# Side-chain replacements in a nanobody against a DUF6883 domain

## The target and its site

The target was a DUF6883 domain-containing protein from the Terrabacteria group, possibly represented here by a single domain. The site comprised a helix, a strand near the N-terminus, and parts of neighbouring strands and loops.

Target sequence: MNAPARLEFPIAKAQYLFSSAAEAGVGGDKQKFWREVMGFESPEAIRDAIIAQISLELLQPVGQNDYGERYQAIILVTGRSGVSWQIRTGWIVLFGEDIARFVTAFPQRFGRQQ

Starting nanobody: EVQLVESGGGLVQPGGSLTLSCAASGSVSSIIANAWYRQAPGKKRELVAGITKAGITLYMDSVKGRFTISRDNAKNSVYLQMNSLRAEDTAVYYCAAAVLRGSIITHYWGQGTLVTVSS

The predicted pose of the binder on its target:
């Protein structure tokens, strides 16, 4: 199969990011990374910011699971506050499909080469 | 469907300035993000600058402070103002738009415009 031809990013996935505790701010006083650290004011703004940095050619295969081929892209996202983070985005192409479906996104350490 | 037409590329001296333009037509109300990419000979295409529908901008580190992306919603146009140009900025520059319909995103690309920074 060729590389995926399209992306899918349901708003429910962005709503989850908007509401969830940030991975960078863990413990008893959880911090909402996308809303509070990055300053995004809506789920749509998060999706738009991720999609602004994504192209199909950036997706790199990282192996299969029981449902399909997994892909990732690491992108630089700048929030309303002006803070930038490297963000690892995860995608899956289900077997028999040509669409990369958004799974998750989370911060990596800024400024480190990996 | 969206069509993107780039203009403004050319030959410019180091330290000079150039403005790239990208006019969008078609189903432009569905565009959620615009970007400029560039590809130099022998290198991978790289994101230069992006702007979301809400106006949040980003830049690659090497162009911060020198390049400015902007969007004119009334003209359905995106611009890249390039100042303090360097030889390293020589590349074919591509305008891109991400279009959202439902949950599906499709990317559209212009044909590219060449920027050459040379004395």
């Amino acid at each position: 199969m060729n590389a995926p031809a399209r992306l899918e990013f349901p708003i429910a996935k962005a709503q989850y990011l908007f509401s969830s505790a940030a991975e960078a701010g863990v413990g008893g006083d959880k911090q909402k990374f996308w809303r509070e650290v990055m300053g995004f004011e809506s789920p749509e703004a998060i999706r738009d910011a991720i999609i602004a940095q994504i192209s199909l050619e950036l997706l790199q295969p990282v192996g299969q699971n029981d449902y399909g081929e997994r892909y990732q892209a690491i992108i630089l996202v700048t929030g309303r506050s002006g803070v930038s983070w490297q963000i690892r985005t995860g995608w899956i192409v289900l077997f028999g499909e040509d669409i990369a479906r958004f799974v998750t996104a989370f911060p990596q350490r800024f400024g480190r080469q990996q | 469907e969206v069509q993107l037409v780039e203009s403004g590329g050319g030959l410019v001296q180091p330290g000079g300035s150039l403005t790239l333009s990208c006019a969008a037509s078609g189903s432009v109300s569905s565009i959620i993000a615009n970007a400029w990419y560039r590809q130099a000979p022998g290198k991978k295409r790289e994101l230069v600058a992006g702007i979301t529908k809400a106006g949040i901008t980003l830049y690659m580190d090497s162009v911060k402070g020198r390049f400015t992306i902007s969007r004119d919603n009334a003209k359905n146009s995106v611009y890249l103002q390039m100042n303090s140009l360097r030889a390293e900025d020589t590349a074919v520059y591509y305008c891109a738009a991400a279009v959202l319909r439902g949950s599906i995103i499709t990317h559209y690309w212009g044909q590219g415009t060449l920027v050459t920074v040379s004395s």

Residues were numbered sequentially along each chain, without an antibody scheme. Initially, the binder's CDR1 and CDR2 lay against the target helix around Asp48 to Gln53, while CDR3 made backbone hydrogen bonds with target Leu7 and Phe9.

All structures and effects on binding were computed, and are plausible estimates rather than measurements. Each design was made from, and compared with, the best so far, termed the incumbent.

## The CDR loops on the target strand and helix

The first design carried Ala33Leu+Ile104Trp. Ala33 in CDR1 had rested on target Ala52, and Ile104 in CDR3 on target Arg6 and Glu8. Predicted affinity was far lower, and no reliable complex was obtained. Either larger side chain might have crowded the interface, but the pair did not show which.

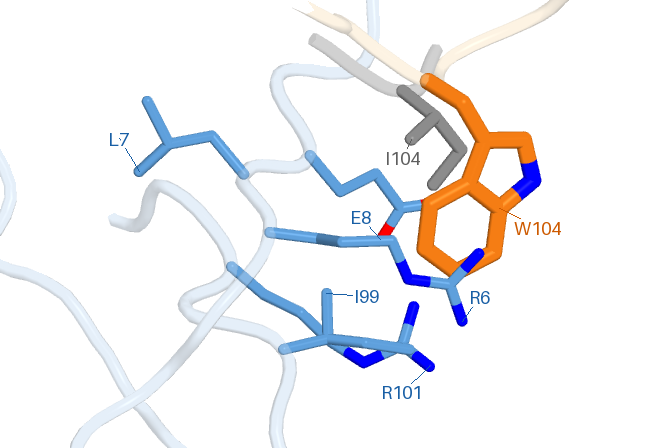
Ile104Trp near target Arg6, Glu8 and Ile99, with the old side chain gray, the new one orange and target residues blue. Dashes in these pictures mark polar contacts in a single prediction; the description keeps to bonds found in a majority of the models.

Ser103Tyr altered a CDR3 serine that touched target Glu8 and Pro10 and shared a backbone hydrogen bond with target Phe9. The replacement was expected to hurt binding. Tyrosine kept these contacts, but binder Leu100 lost target Arg47, suggesting that the ring was accommodated at a cost elsewhere in the loop.

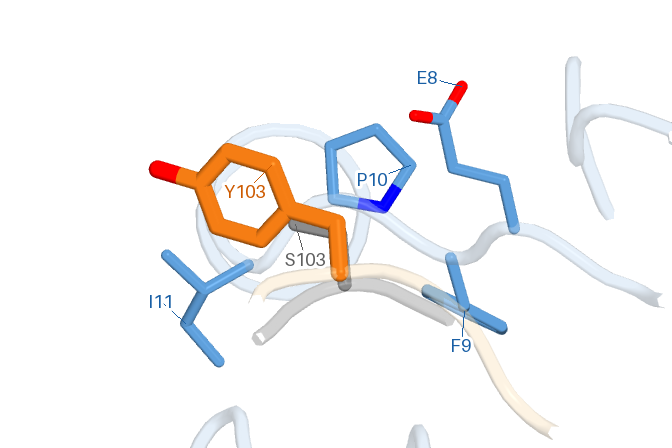
Ser103Tyr beside target Glu8, Phe9 and Pro10.

In Ile32Arg+Thr52Asn, the CDR1 isoleucine had contacted target Asp48 and Ile51, and the CDR2 threonine target Asp48. Predicted affinity was essentially unchanged, and the incumbent stayed. Arg32 retained only target Asp48, while Asn52 grazed the helix. Binder Ile56, Leu58 and Leu100 gained contacts as binder Leu47 and Ile105 lost some, so the changes may have cancelled.

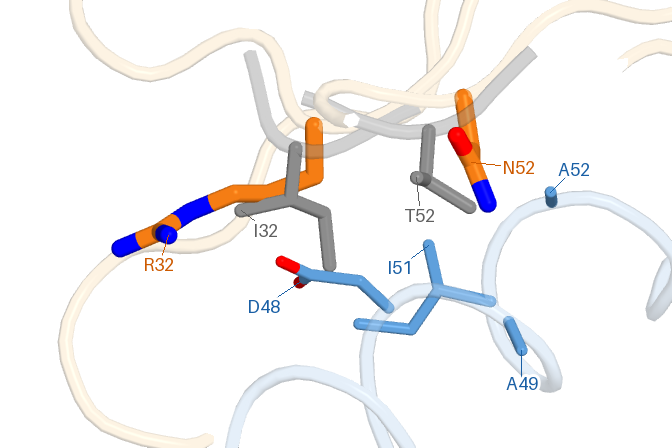
Ile32Arg+Thr52Asn with target Asp48, Ala49, Ile51 and Ala52.

Ser103Glu+Ile105Arg changed both CDR3 residues that paired with the target backbone. Ser103 had bonded to target Phe9, while Ile105 had bonded to target Leu7 and nestled among target Leu7, Phe9 and Ile51. This design had much lower predicted affinity and could not be placed with confidence. Burying arginine among nonpolar residues was a plausible cause, although the glutamate may have contributed.

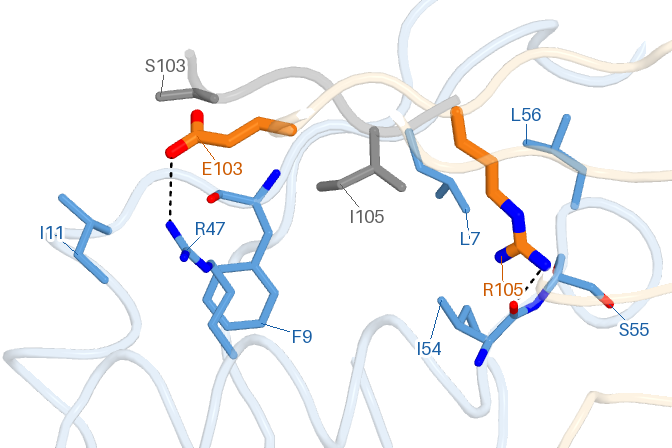
Ser103Glu+Ile105Arg with target Leu7, Phe9, Arg47 and Ile54.

Ile105Leu exchanged the same isoleucine, in contact with target Leu7, Phe9 and Ile51, for its isomer. A large drop in predicted affinity followed, with no dependable binding geometry. Leucine is similarly hydrophobic but branches one carbon farther from the backbone, so shape apparently mattered as well. No contacts were available to explain how.

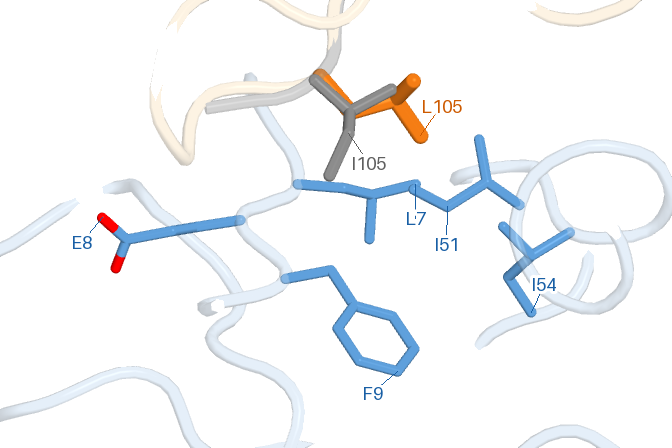
Ile105Leu among target Leu7, Phe9, Ile51 and Ile54.

## CDR2 and the C-terminal side of CDR3

Thr57Ala shortened a CDR2 residue that had only brushed target Thr78. Predicted affinity was higher, and this design became the incumbent. Ala57 made no persistent target contact, and binder Ser103 no longer lay against target Glu8. The contacts did not explain the gain.

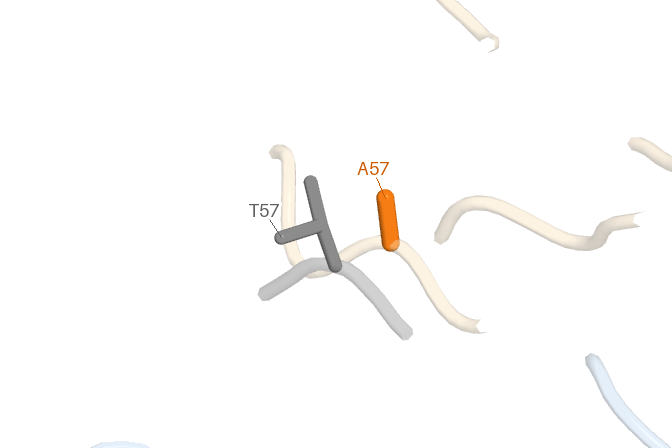
Thr57Ala, with no target residue near enough to be drawn.

With Ala57 carried forward, Thr106Ile+His107Ser replaced two CDR3 neighbours. Thr106 had marginal contact with target Arg6, and His107 hydrogen-bonded to the backbone of target Ile54. The pair lowered predicted affinity. Neither new residue engaged the target steadily. Binder Ser103 traded target Pro10 for Glu8, binder Ile104 gained target Ile99, and binder Ile105 lost target Phe9. Serine was probably too short to reach as histidine had, though its effect was not isolated.

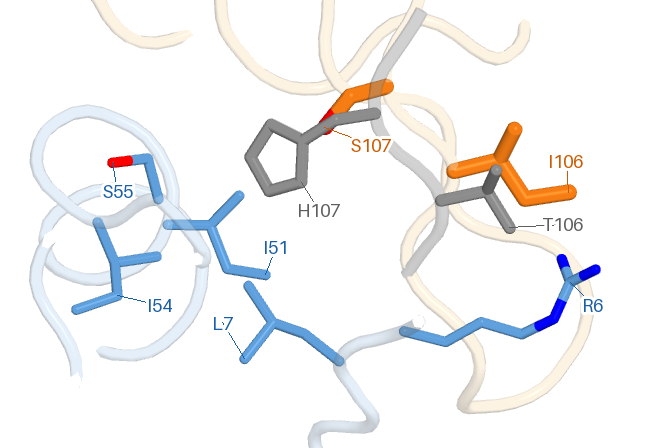
Thr106Ile+His107Ser near target Arg6, Ile51 and Ile54.

Thr52Trp introduced an indole where the CDR2 threonine sat against target Asp48 and Ala49. It was expected to hurt binding severely, and no convincing complex emerged. The close approach of the helix may have left too little room for the ring.

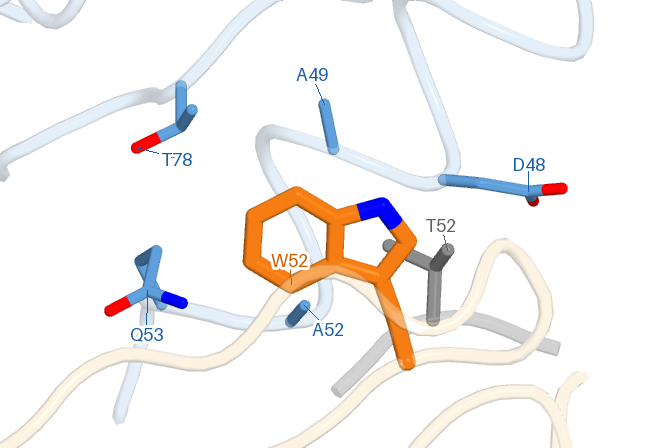
Thr52Trp with target Asp48, Ala49, Ala52 and Gln53.

Thr106Pro changed the CDR3 threonine that skimmed target Arg6. Predicted affinity fell steeply, and the binder's placement was uncertain. Because the threonine contributed so little contact, the likelier cause lay in the backbone: proline restricts its angles and removes an amide hydrogen, here directly beside the strand-pairing binder Ile105.

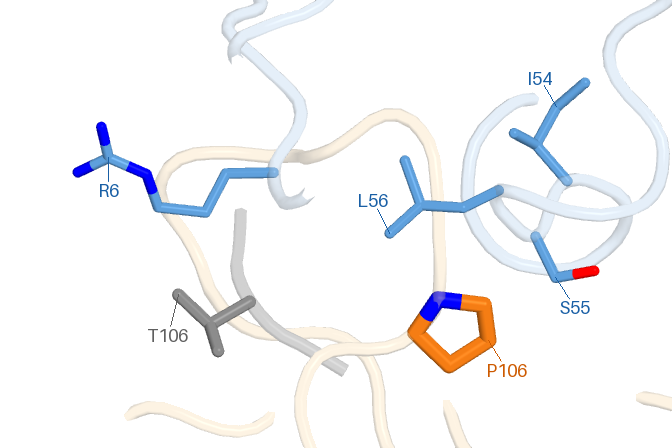
Thr106Pro superimposed on the incumbent's pose, near target Arg6, Ile54, Ser55 and Leu56.

Ile104Trp was next made alone, at the CDR3 residue lying across target Arg6 and Glu8. Its predicted affinity was far below the incumbent's. Tryptophan kept both neighbours and reached target Ile99, but the salt bridge from binder Arg45 to target Glu57 disappeared. Binder Leu47 and Thr52 also lost target Gln53 and Asp48, respectively. The bulky ring may have shifted the whole nanobody, gaining local contact at the expense of distant ones.

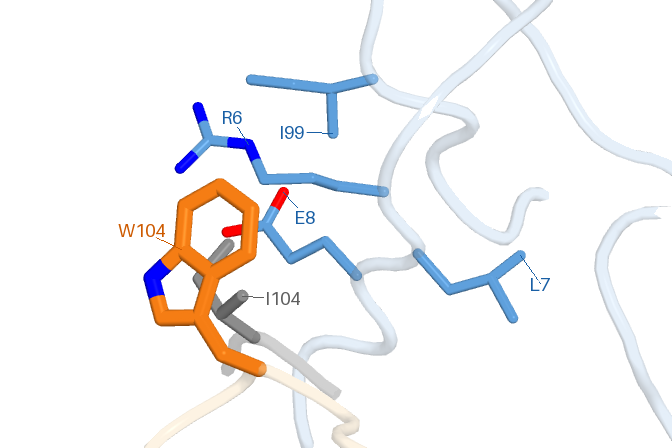
Ile104Trp beside target Arg6, Leu7, Glu8 and Ile99.

Thr52Asn, also made alone, put an amide in place of the threonine adjoining target Asp48 and Ala49. Predicted affinity was much lower, without a trustworthy pose. The same replacement had been tolerated alongside Ile32Arg, before Thr57Ala was adopted. Its effect therefore seemed to depend on the surrounding sequence, for reasons the contacts did not reveal.

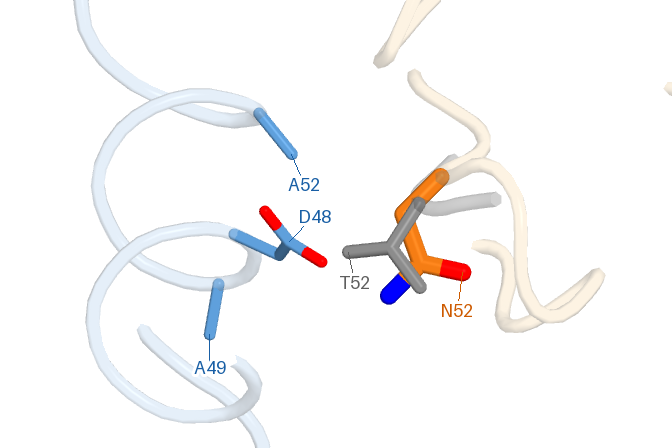
Thr52Asn next to target Asp48, Ala49 and Ala52.

Ile32His+His107Val replaced the CDR1 residue touching target Ile51 and the CDR3 residue bonded to the backbone of target Ile54. Together they were expected to hurt binding greatly. His32 formed a hydrogen bond with target Asp48, but Val107 had no lasting contact, and binder Ile105 lost target Phe9. The new bond apparently did not offset the losses, which could not be assigned to one replacement.

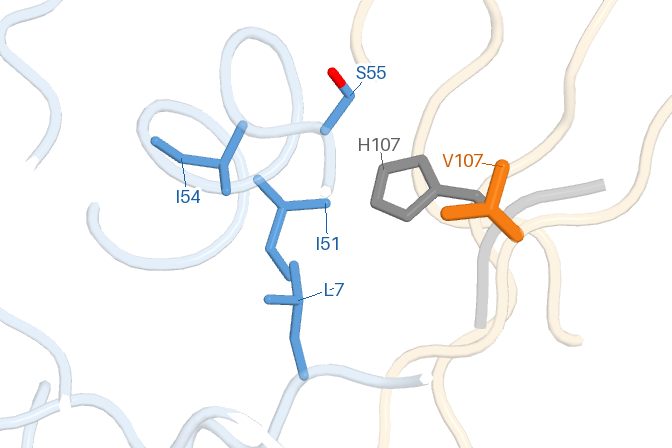
His107Val near target Leu7, Ile51, Ile54 and Ser55.

In Ser103Thr+His107Arg, the serine had engaged target Phe9 and Pro10, and the histidine the backbone of target Ile54. The result was lower predicted affinity. Thr103 added a hydrogen bond to target Glu8, and Arg107 bonded to the backbone of target Ile51 and Ile54. Further contacts formed elsewhere, but binder Leu100 lost target Arg47, as it had with Ser103Tyr. That shared loss might have mattered; otherwise, the contacts offered little explanation.

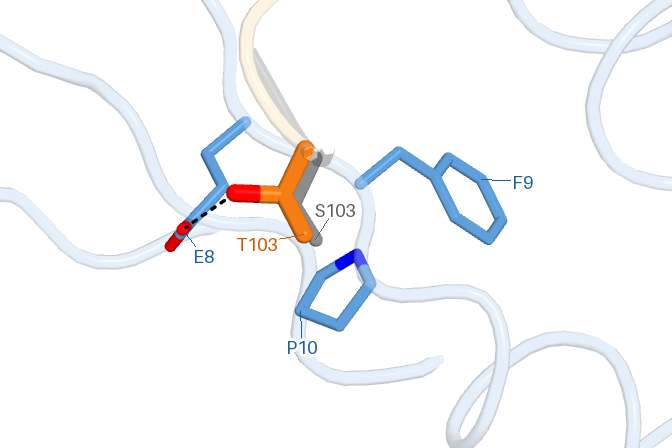
Ser103Thr beside target Glu8, Phe9 and Pro10.

## The target helix and its flanks

Ala35Leu+Ile105Arg combined a CDR1 position in faint contact with target Ala52 and the CDR3 position set among target Leu7, Phe9 and Ile51. Predicted affinity was far lower, and no well-defined complex resulted. Both designs containing Arg105 thus behaved alike, consistent with a penalty for buried charge, though neither tested it alone.

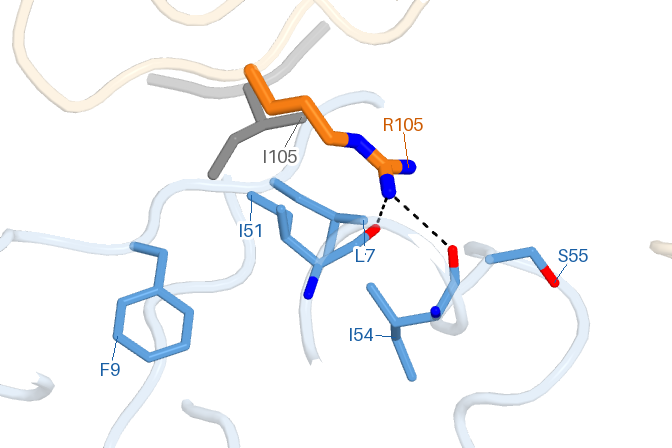
Ile105Arg among target Leu7, Phe9, Ile51 and Ile54.

Gly50Met added a long side chain to a CDR2 glycine just within reach of target Ala52 and Gln53. This sharply lowered predicted affinity and left the binding mode unresolved. The space between binder and helix was probably too narrow for methionine.

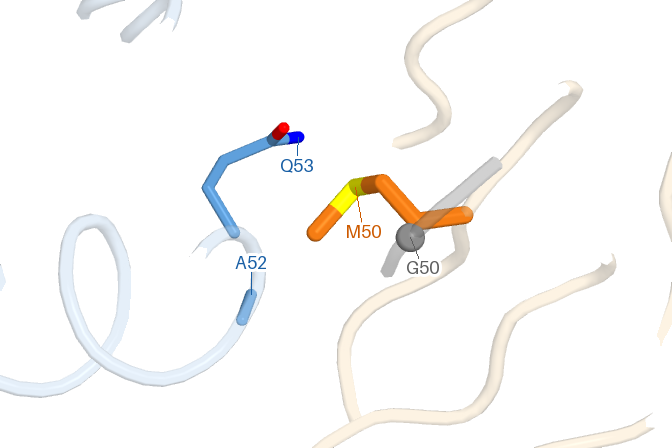
Gly50Met with target Ala52 and Gln53.

Gly50Ser+Thr106Ile changed that glycine, near target Ala52 and Gln53, together with the threonine bordering target Arg6. Predicted affinity stayed about level, and neither replacement was kept. Ser50 hydrogen-bonded to target Gln53, whereas Ile106 made no sustained contact. Binder Ile56, Leu100 and Ser103 gained packing, and binder His107 lost its bond to target Ile54. A small side chain appeared to fit at binder position 50, and the histidine's bond seemed dispensable when other contacts formed.

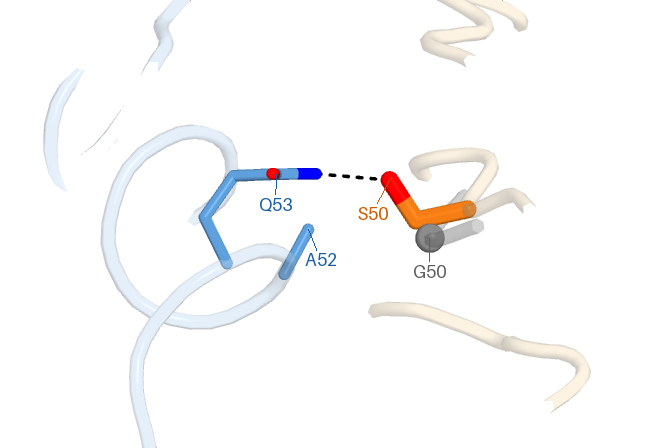
Gly50Ser with target Ala52 and Gln53.

Ser30Leu+Leu58Phe involved a CDR1 serine without stable target contact and a CDR2 leucine lying on target Gln53, Val77 and Thr78. The pair was expected to help binding and was carried into the new incumbent. Leu30 also stayed clear of the target, while Phe58 rested against target Ala52 and Gln53. The flat ring may have covered the helix better, but an indirect effect of Leu30 could not be excluded.

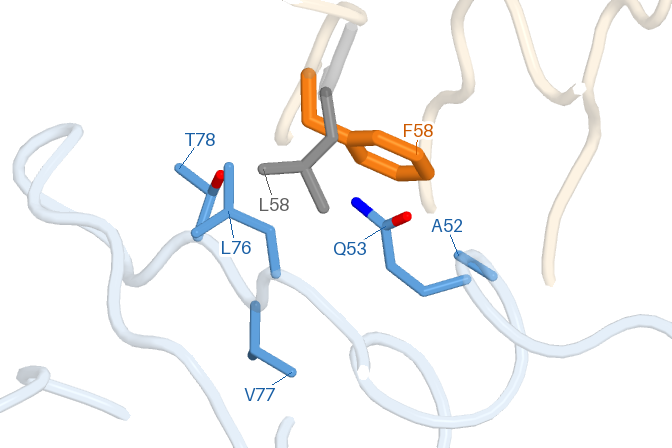
Leu58Phe near target Ala52, Gln53, Val77 and Thr78.

Ile105Phe placed an aromatic ring where isoleucine had met target Leu7, Phe9 and Ile51. Predicted affinity was higher, and the replacement was retained. Phe105 preserved those contacts and the backbone bond to target Leu7, and also reached target Glu8, Ile54 and Trp91. Binder His107 gained bonds to the backbone of target Ile51 and Ala52, while binder Ser103 and Ile104 lost target Pro10 and Arg6, respectively. The ring probably filled the hydrophobic pocket between strand and helix more completely than isoleucine, with a shape that leucine could not supply.

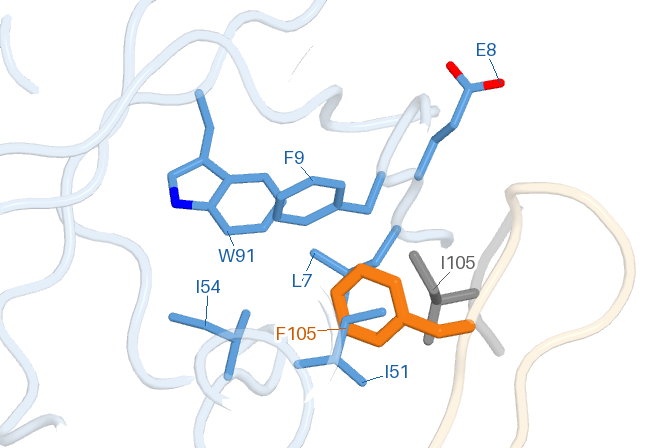
Ile105Phe among target Leu7, Phe9, Ile51, Ile54 and Trp91.

## The interface as a whole

The best design of the series carried Ser30Leu+Thr57Ala+Leu58Phe+Ile105Phe. Its predicted affinity was far higher than that of the starting nanobody, and its interface was modelled with confidence.

Final nanobody: EVQLVESGGGLVQPGGSLTLSCAASGSVSLIIANAWYRQAPGKKRELVAGITKAGIAFYMDSVKGRFTISRDNAKNSVYLQMNSLRAEDTAVYYCAAAVLRGSIFTHYWGQGTLVTVSS

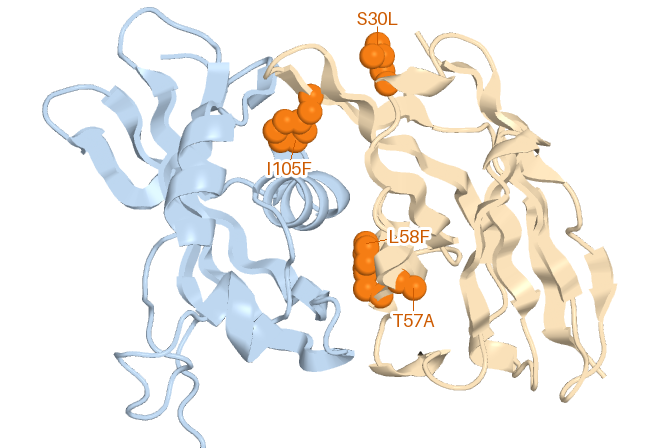
The final complex, with the target pale blue, the binder pale orange and side chains differing from the start as orange spheres.

The predictions favoured a CDR3 whose backbone paired with target Phe9 and Leu7 through binder positions 103 and 105. Phenylalanine was the best residue tried at 105, filling the pocket lined by target Leu7, Phe9, Ile51, Ile54 and Trp91. Around it, the preferred binder kept a small Ser103, an aliphatic Ile104, Leu100 against target Arg47, and His107 donating hydrogen bonds to the helix backbone.

Along the helix, the predictions favoured compact binder residues at positions 33, 50 and 52, flanked by hydrophobic Ile32 and Phe58, the latter tested only together with Leu30. Binder Ile56 covered target Phe40, Gly79 and Arg80, and alanine was preferred to threonine at binder position 57.

The predictions disfavoured leucine at binder position 105, tryptophan at 52 or 104, methionine at 50, proline at 106 and asparagine alone at 52. Tyrosine at 103 carried a smaller penalty, and arginine at 105 was implicated only through paired replacements. Added bulk was expected to help where the target had room for it, but extra contacts alone did not ensure higher predicted affinity.